Interviewer: A tryptophan sits in a loop of our target, a bacterial DUF4410 domain-containing protein, and shares the binding site with two adjacent lysines. The binder is an antibody Fv.

The target is: MKKIIAGFVLSAAFMATNAMAGPFGLEMGMSLKEIGGKPEKLRNGVYKIVNVPKPHSAFEFYAVKVGPKSGLCWLKAIGKDIQTNSFGTGIKSAFNEMEKKLESIYGKHQRIDVLYNGSIWSEPNEWVMALLKKERVLGAIWEESKGSSLPPNLKQVALVTGATALDKGYIAIEYSFKNEDACNAELAAQEDEAL

The starting design is: VH: QLQLQESGPGLVKPSETLTLTCTVSGGSGSVSAYDSVWIRQPPGKGLEWIGHIDPEGDTNYNPSLKSRVTVSVDTSKNQFSLKLNSVAATDTALYYCARELTRRSTPLFGIWGQGTLVTVSS VL: QSALTQPASVSGSPGQSITISCTGTSSNIGIGNYVSWYQQHPGKAPELMIYKASKRPSGVSDRFSGSKSGNTASLTISGLQAEDEADYYCSSLTKADNYVFGGGTKLTVL

How do they meet?

Designer: All structures and outcomes here are predictions, not measurements. Binder residues are marked HC or LC, for heavy or light chain, and numbered sequentially along each; unmarked residues are the target's. That tryptophan, W121, joins M129 and L166 against LC Y34. K133 pairs with LC D97, and K134 with HC D54, E56 and D58.

Interviewer: Does LC K52E + LC K95R bind more tightly than the start?

Designer: No; predicted binding is far weaker. LC K52 lies against I120 and W121, hydrogen-bonds to the I120 backbone and pairs with E126, which would probably repel a glutamate. LC K95 only grazes A165 through D167. The variant has no reliable pose, so neither substitution can be singled out.

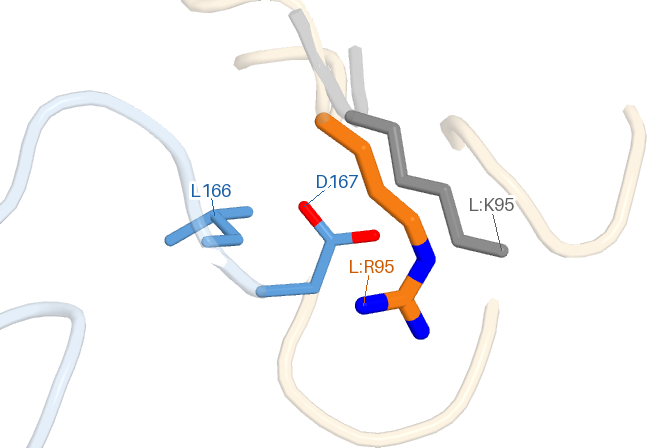
LC K95R near L166 and D167, overlaid on the earlier pose, with the old side chain gray, the new orange and target residues blue. Throughout, dashed lines are the polar contacts of just the one model drawn; the text follows the consensus of the predictions, so the two can differ.

Interviewer: Does HC P55H + LC Y34W + LC D97N strengthen the hold?

Designer: Yes, it strengthens modelled binding and becomes the running best. HC H55 rests against K134, where proline made no lasting contact. LC W34 offers W121, M129 and L166 a larger ring, while LC N97 keeps L132 but loses the K133 salt bridge. Added packing may outweigh that loss.

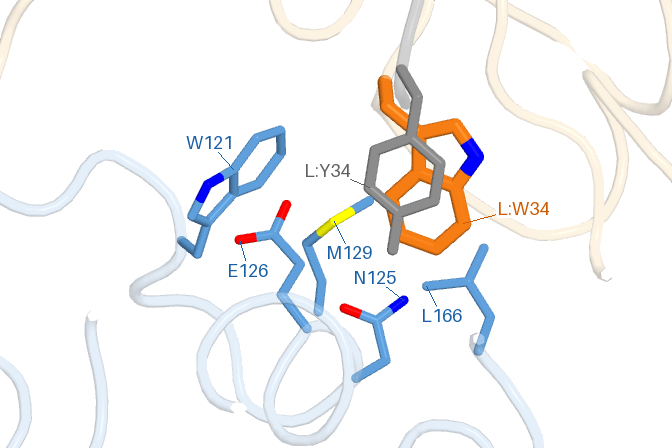
LC Y34W among W121, M129 and L166.

Interviewer: True or false: with HC D35E + HC P107G, the binder no longer matches the running best.

Designer: False; it is predicted to bind better, and both carry forward. HC E35 forms a salt bridge with K133, which the shorter aspartate hardly reached. Neither residue at HC 107 holds a steady contact, but glycine may let CDR-H3 resettle: HC R104 gains S119 and HC T106 a backbone hydrogen bond to W121, although HC E100 now approaches the like-charged E135.

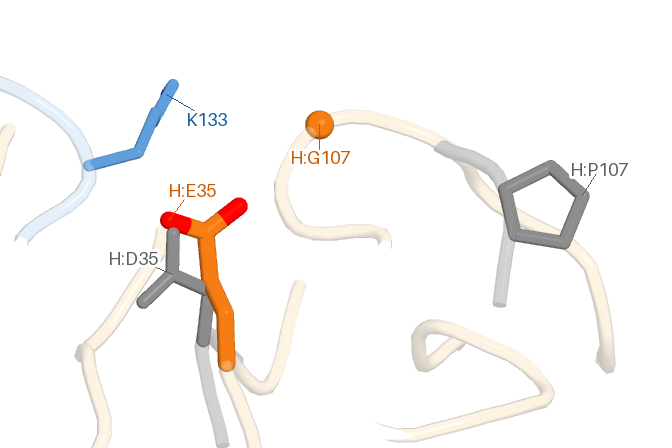
HC D35E + HC P107G, shown with K133.

Interviewer: Which describes HC E56L + HC S105G + LC L93D: stronger or weaker?

Designer: Much weaker, by prediction, with no dependable pose. HC E56 paired with K134, HC S105 touched I120, and LC L93 nestled against M129 and L166. Placing a charge on that hydrophobic patch is one plausible cost.

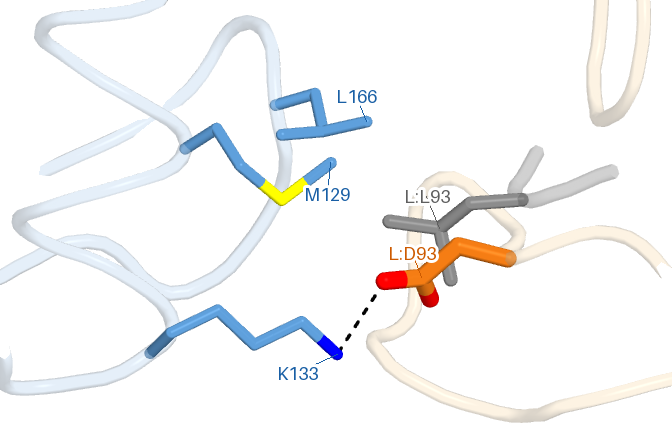
LC L93D near M129, K133 and L166.

Interviewer: Would HC E56D + LC L93K strengthen the grip?

Designer: No, the computed grip weakens sharply, and the pose is uncertain. HC D56 stays acidic, though shorter. Both trials that put a charge at LC 93 fare badly, suggesting that M129 and L166 prefer a nonpolar partner, but both also alter HC 56.

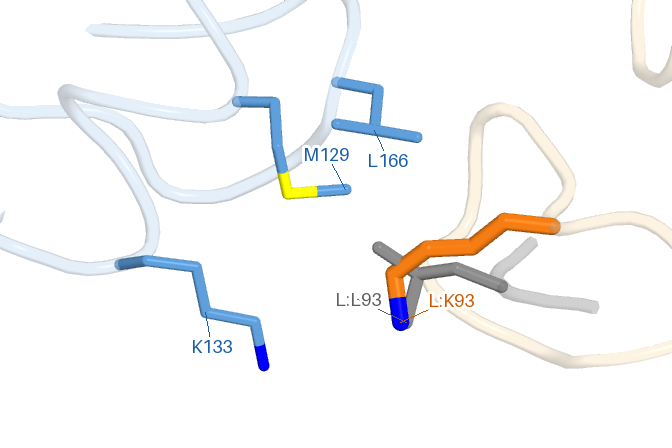
LC L93K near M129, K133 and L166.

Interviewer: Does HC H52D + LC N33S + LC T94I bind more tightly than the running best?

Designer: No; expected binding is far weaker. The original residues merely brush K133, W121 and L166, respectively, and the variant cannot be placed confidently. The contacts don't explain this drop.

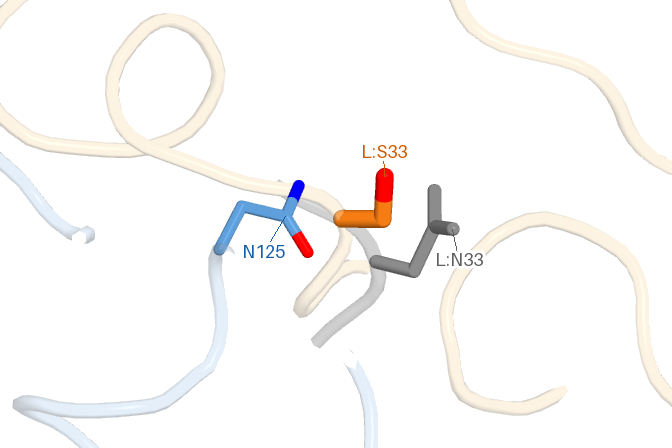
LC N33S beside N125.

Interviewer: Does HC D54A + HC R104A + HC S105Y strengthen the hold?

Designer: No, predicted binding gets much weaker, leaving no clear pose. Alanines can reproduce neither the HC D54 salt bridge to K134 nor the reach of HC R104 across Y116, G118, S119 and E135. Tyrosine may also crowd I120.

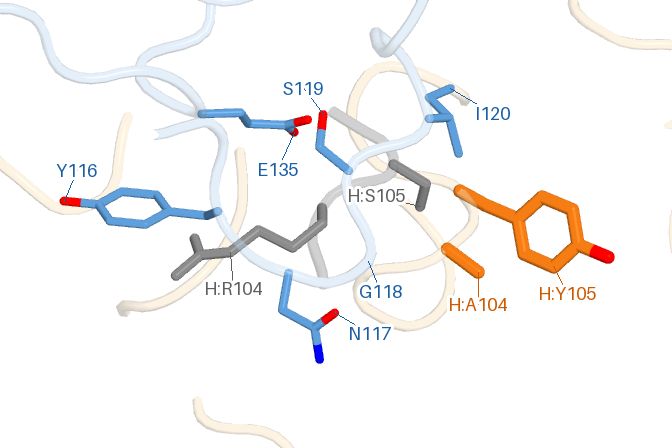
HC R104A + HC S105Y, overlaid on the earlier pose, with Y116 through I120 and E135.

Interviewer: True or false: HC D54N + HC S105R + HC T106Q binds less well than the running best.

Designer: True, far less well in the prediction, and its placement is unresolved. Asparagine removes a charge facing K134. HC S105 sat against I120, while HC T106 touched K133 and hydrogen-bonded to W121 and E135. Longer side chains may not fit so close to the target.

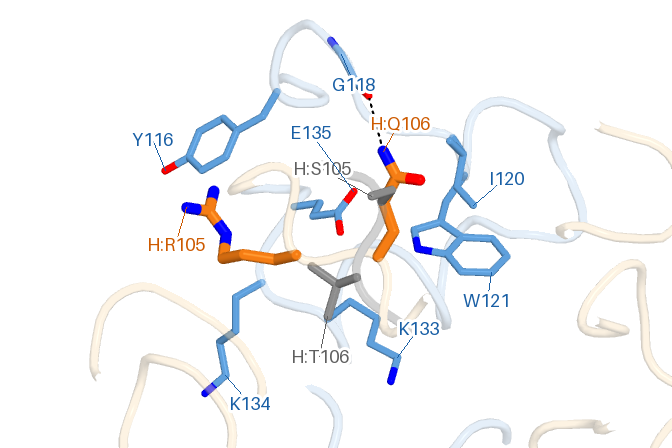
HC T106Q + HC S105R near I120, W121, K133 and E135.

Interviewer: Is HC S32G + HC T106S + HC F109I a stronger binder or a weaker one?

Designer: A stronger one, as modelled, and the new running best. HC S106 keeps the backbone hydrogen bonds to W121 and E135 and the K133 contact, but drops threonine's additional bond to E135. LC Y99 loses its bond to K133, and HC 32 and 109 have no stable target contact before or after. These contacts leave the gain unexplained.

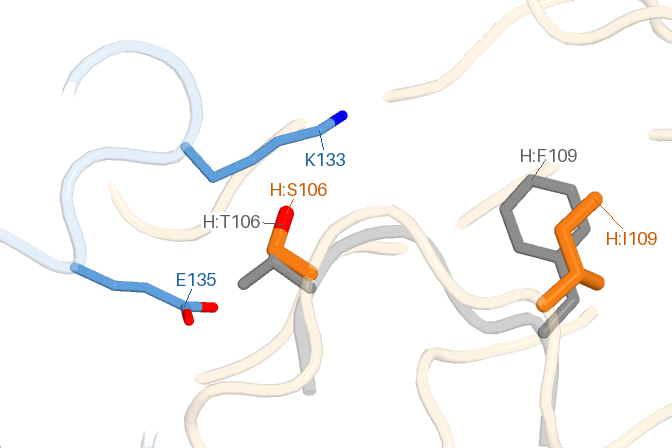
HC T106S + HC F109I, shown with K133 and E135.

Interviewer: Would HC R104K + HC S106D + LC A96G strengthen the grip?

Designer: No, it greatly weakens the predicted grip. HC K104 only skims N117 through S119, losing arginine's packing and its backbone bond to I120. HC D106 loses the bonds to W121 and E135, perhaps repelled by the latter, and HC S105 also lets go of E135. LC 96 grazes A165 either way.

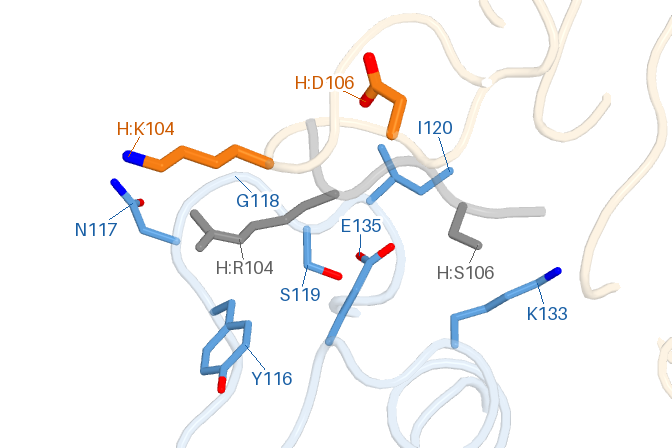
HC R104K + HC S106D with Y116 through I120, K133 and E135.

Interviewer: Does HC R104H + HC G107L + LC N97F bind more tightly?

Designer: No; computed binding is far weaker, without a trustworthy pose. Histidine lacks arginine's reach, and leucine adds bulk where glycine brushed W121 and K133. In the running best, LC N97 touches L132 and hydrogen-bonds to K133, a polar role phenylalanine is unlikely to fill. Any of these could matter.

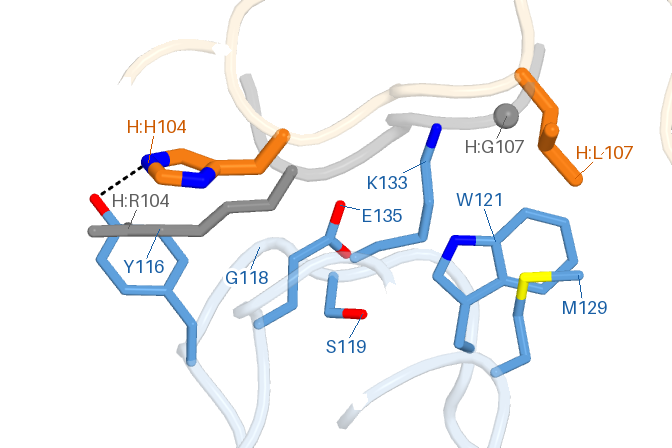
HC R104H + HC G107L near Y116, W121, K133 and E135.

Interviewer: Does HC H52D + HC E56Q strengthen the hold?

Designer: No, predicted binding stays roughly where it was, so neither is kept. HC 52 gives up only a marginal K133 contact. HC Q56 still lies against K134 without the salt bridge, possibly because HC D54 and D58 supply enough charge. That casts more suspicion on the substitutions that accompanied earlier changes at HC 52 and 56.

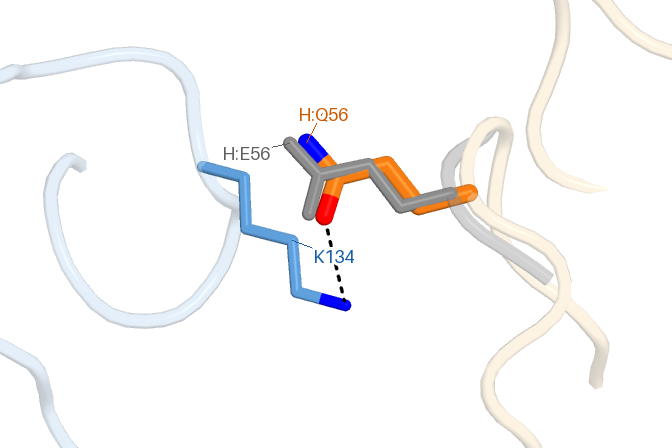
HC E56Q beside K134.

Interviewer: True or false: HC L108I + LC T94W + LC K95V binds less well than the running best.

Designer: True; modelled binding falls steeply, and no convincing pose emerges. In the running best, LC K95 makes a backbone hydrogen bond with L166 and a salt bridge with D167, and valine cannot supply that charge. Isoleucine may disturb how HC 108 meets I120, while tryptophan adds bulk near L166.

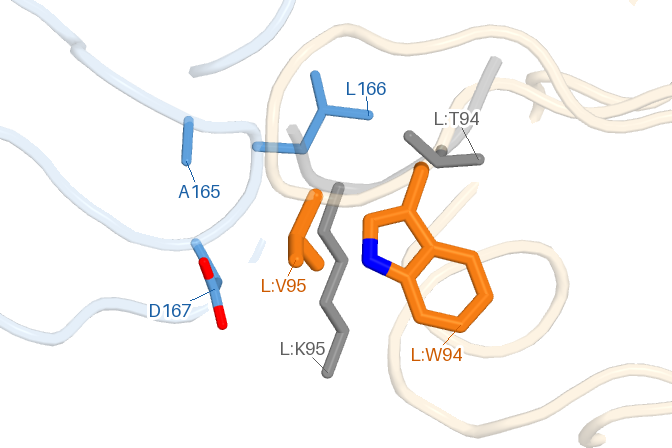
LC K95V + LC T94W beside A165, L166 and D167.

Interviewer: Which describes HC S106Y + LC K52F + LC Y99D: stronger or weaker?

Designer: Far weaker, as predicted, with the pose in doubt. Phenylalanine cannot replace the LC K52 salt bridge to E126, and tyrosine may be too large where HC S106 meets W121, K133 and E135. LC Y99 scarcely touched K133.

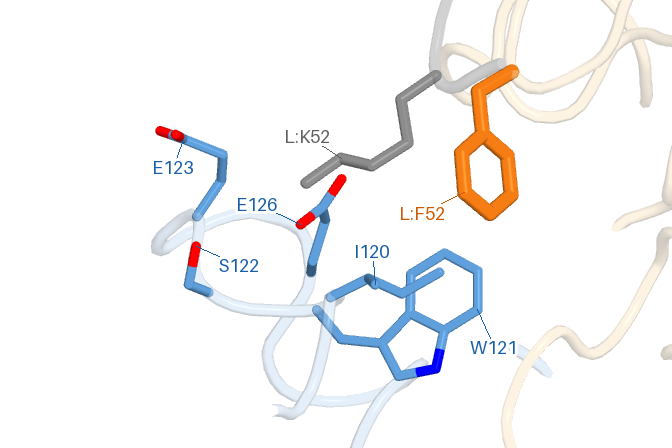
LC K52F near I120, W121 and E126.

Interviewer: Which design is best overall?

Designer: The one carrying HC S32G + D35E + P55H + T106S + P107G + F109I and LC Y34W + D97N. It is predicted to bind far better than the start, with a confidently modelled interface.

Its sequence is: VH: QLQLQESGPGLVKPSETLTLTCTVSGGSGSVGAYESVWIRQPPGKGLEWIGHIDHEGDTNYNPSLKSRVTVSVDTSKNQFSLKLNSVAATDTALYYCARELTRRSSGLIGIWGQGTLVTVSS VL: QSALTQPASVSGSPGQSITISCTGTSSNIGIGNWVSWYQQHPGKAPELMIYKASKRPSGVSDRFSGSKSGNTASLTISGLQAEDEADYYCSSLTKANNYVFGGGTKLTVL

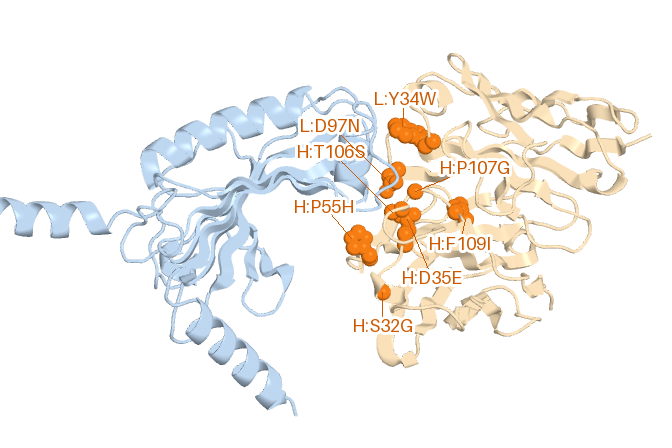
The final complex, target pale blue and binder pale orange, with side chains that differ from the start as orange spheres.

Interviewer: What does this target want from a binder?

Designer: The predictions favor acids facing its lysines: HC E35 at K133, and HC D54 and D58 at K134, where HC H55 adds packing and the charge at HC 56 seems optional. They favor lysines at LC 52 and 95 for E126 and D167, and hydrophobic LC W34 and L93 on the patch formed by W121, M129 and L166. In CDR-H3, they favor arginine at HC 104, small residues at HC 105 through 107, and leucine at HC 108 against I120.

Because substitutions came in groups, each preference is an inference. The predictions argue against charging LC 93, replacing those lysines or that arginine, and crowding the small CDR-H3 positions.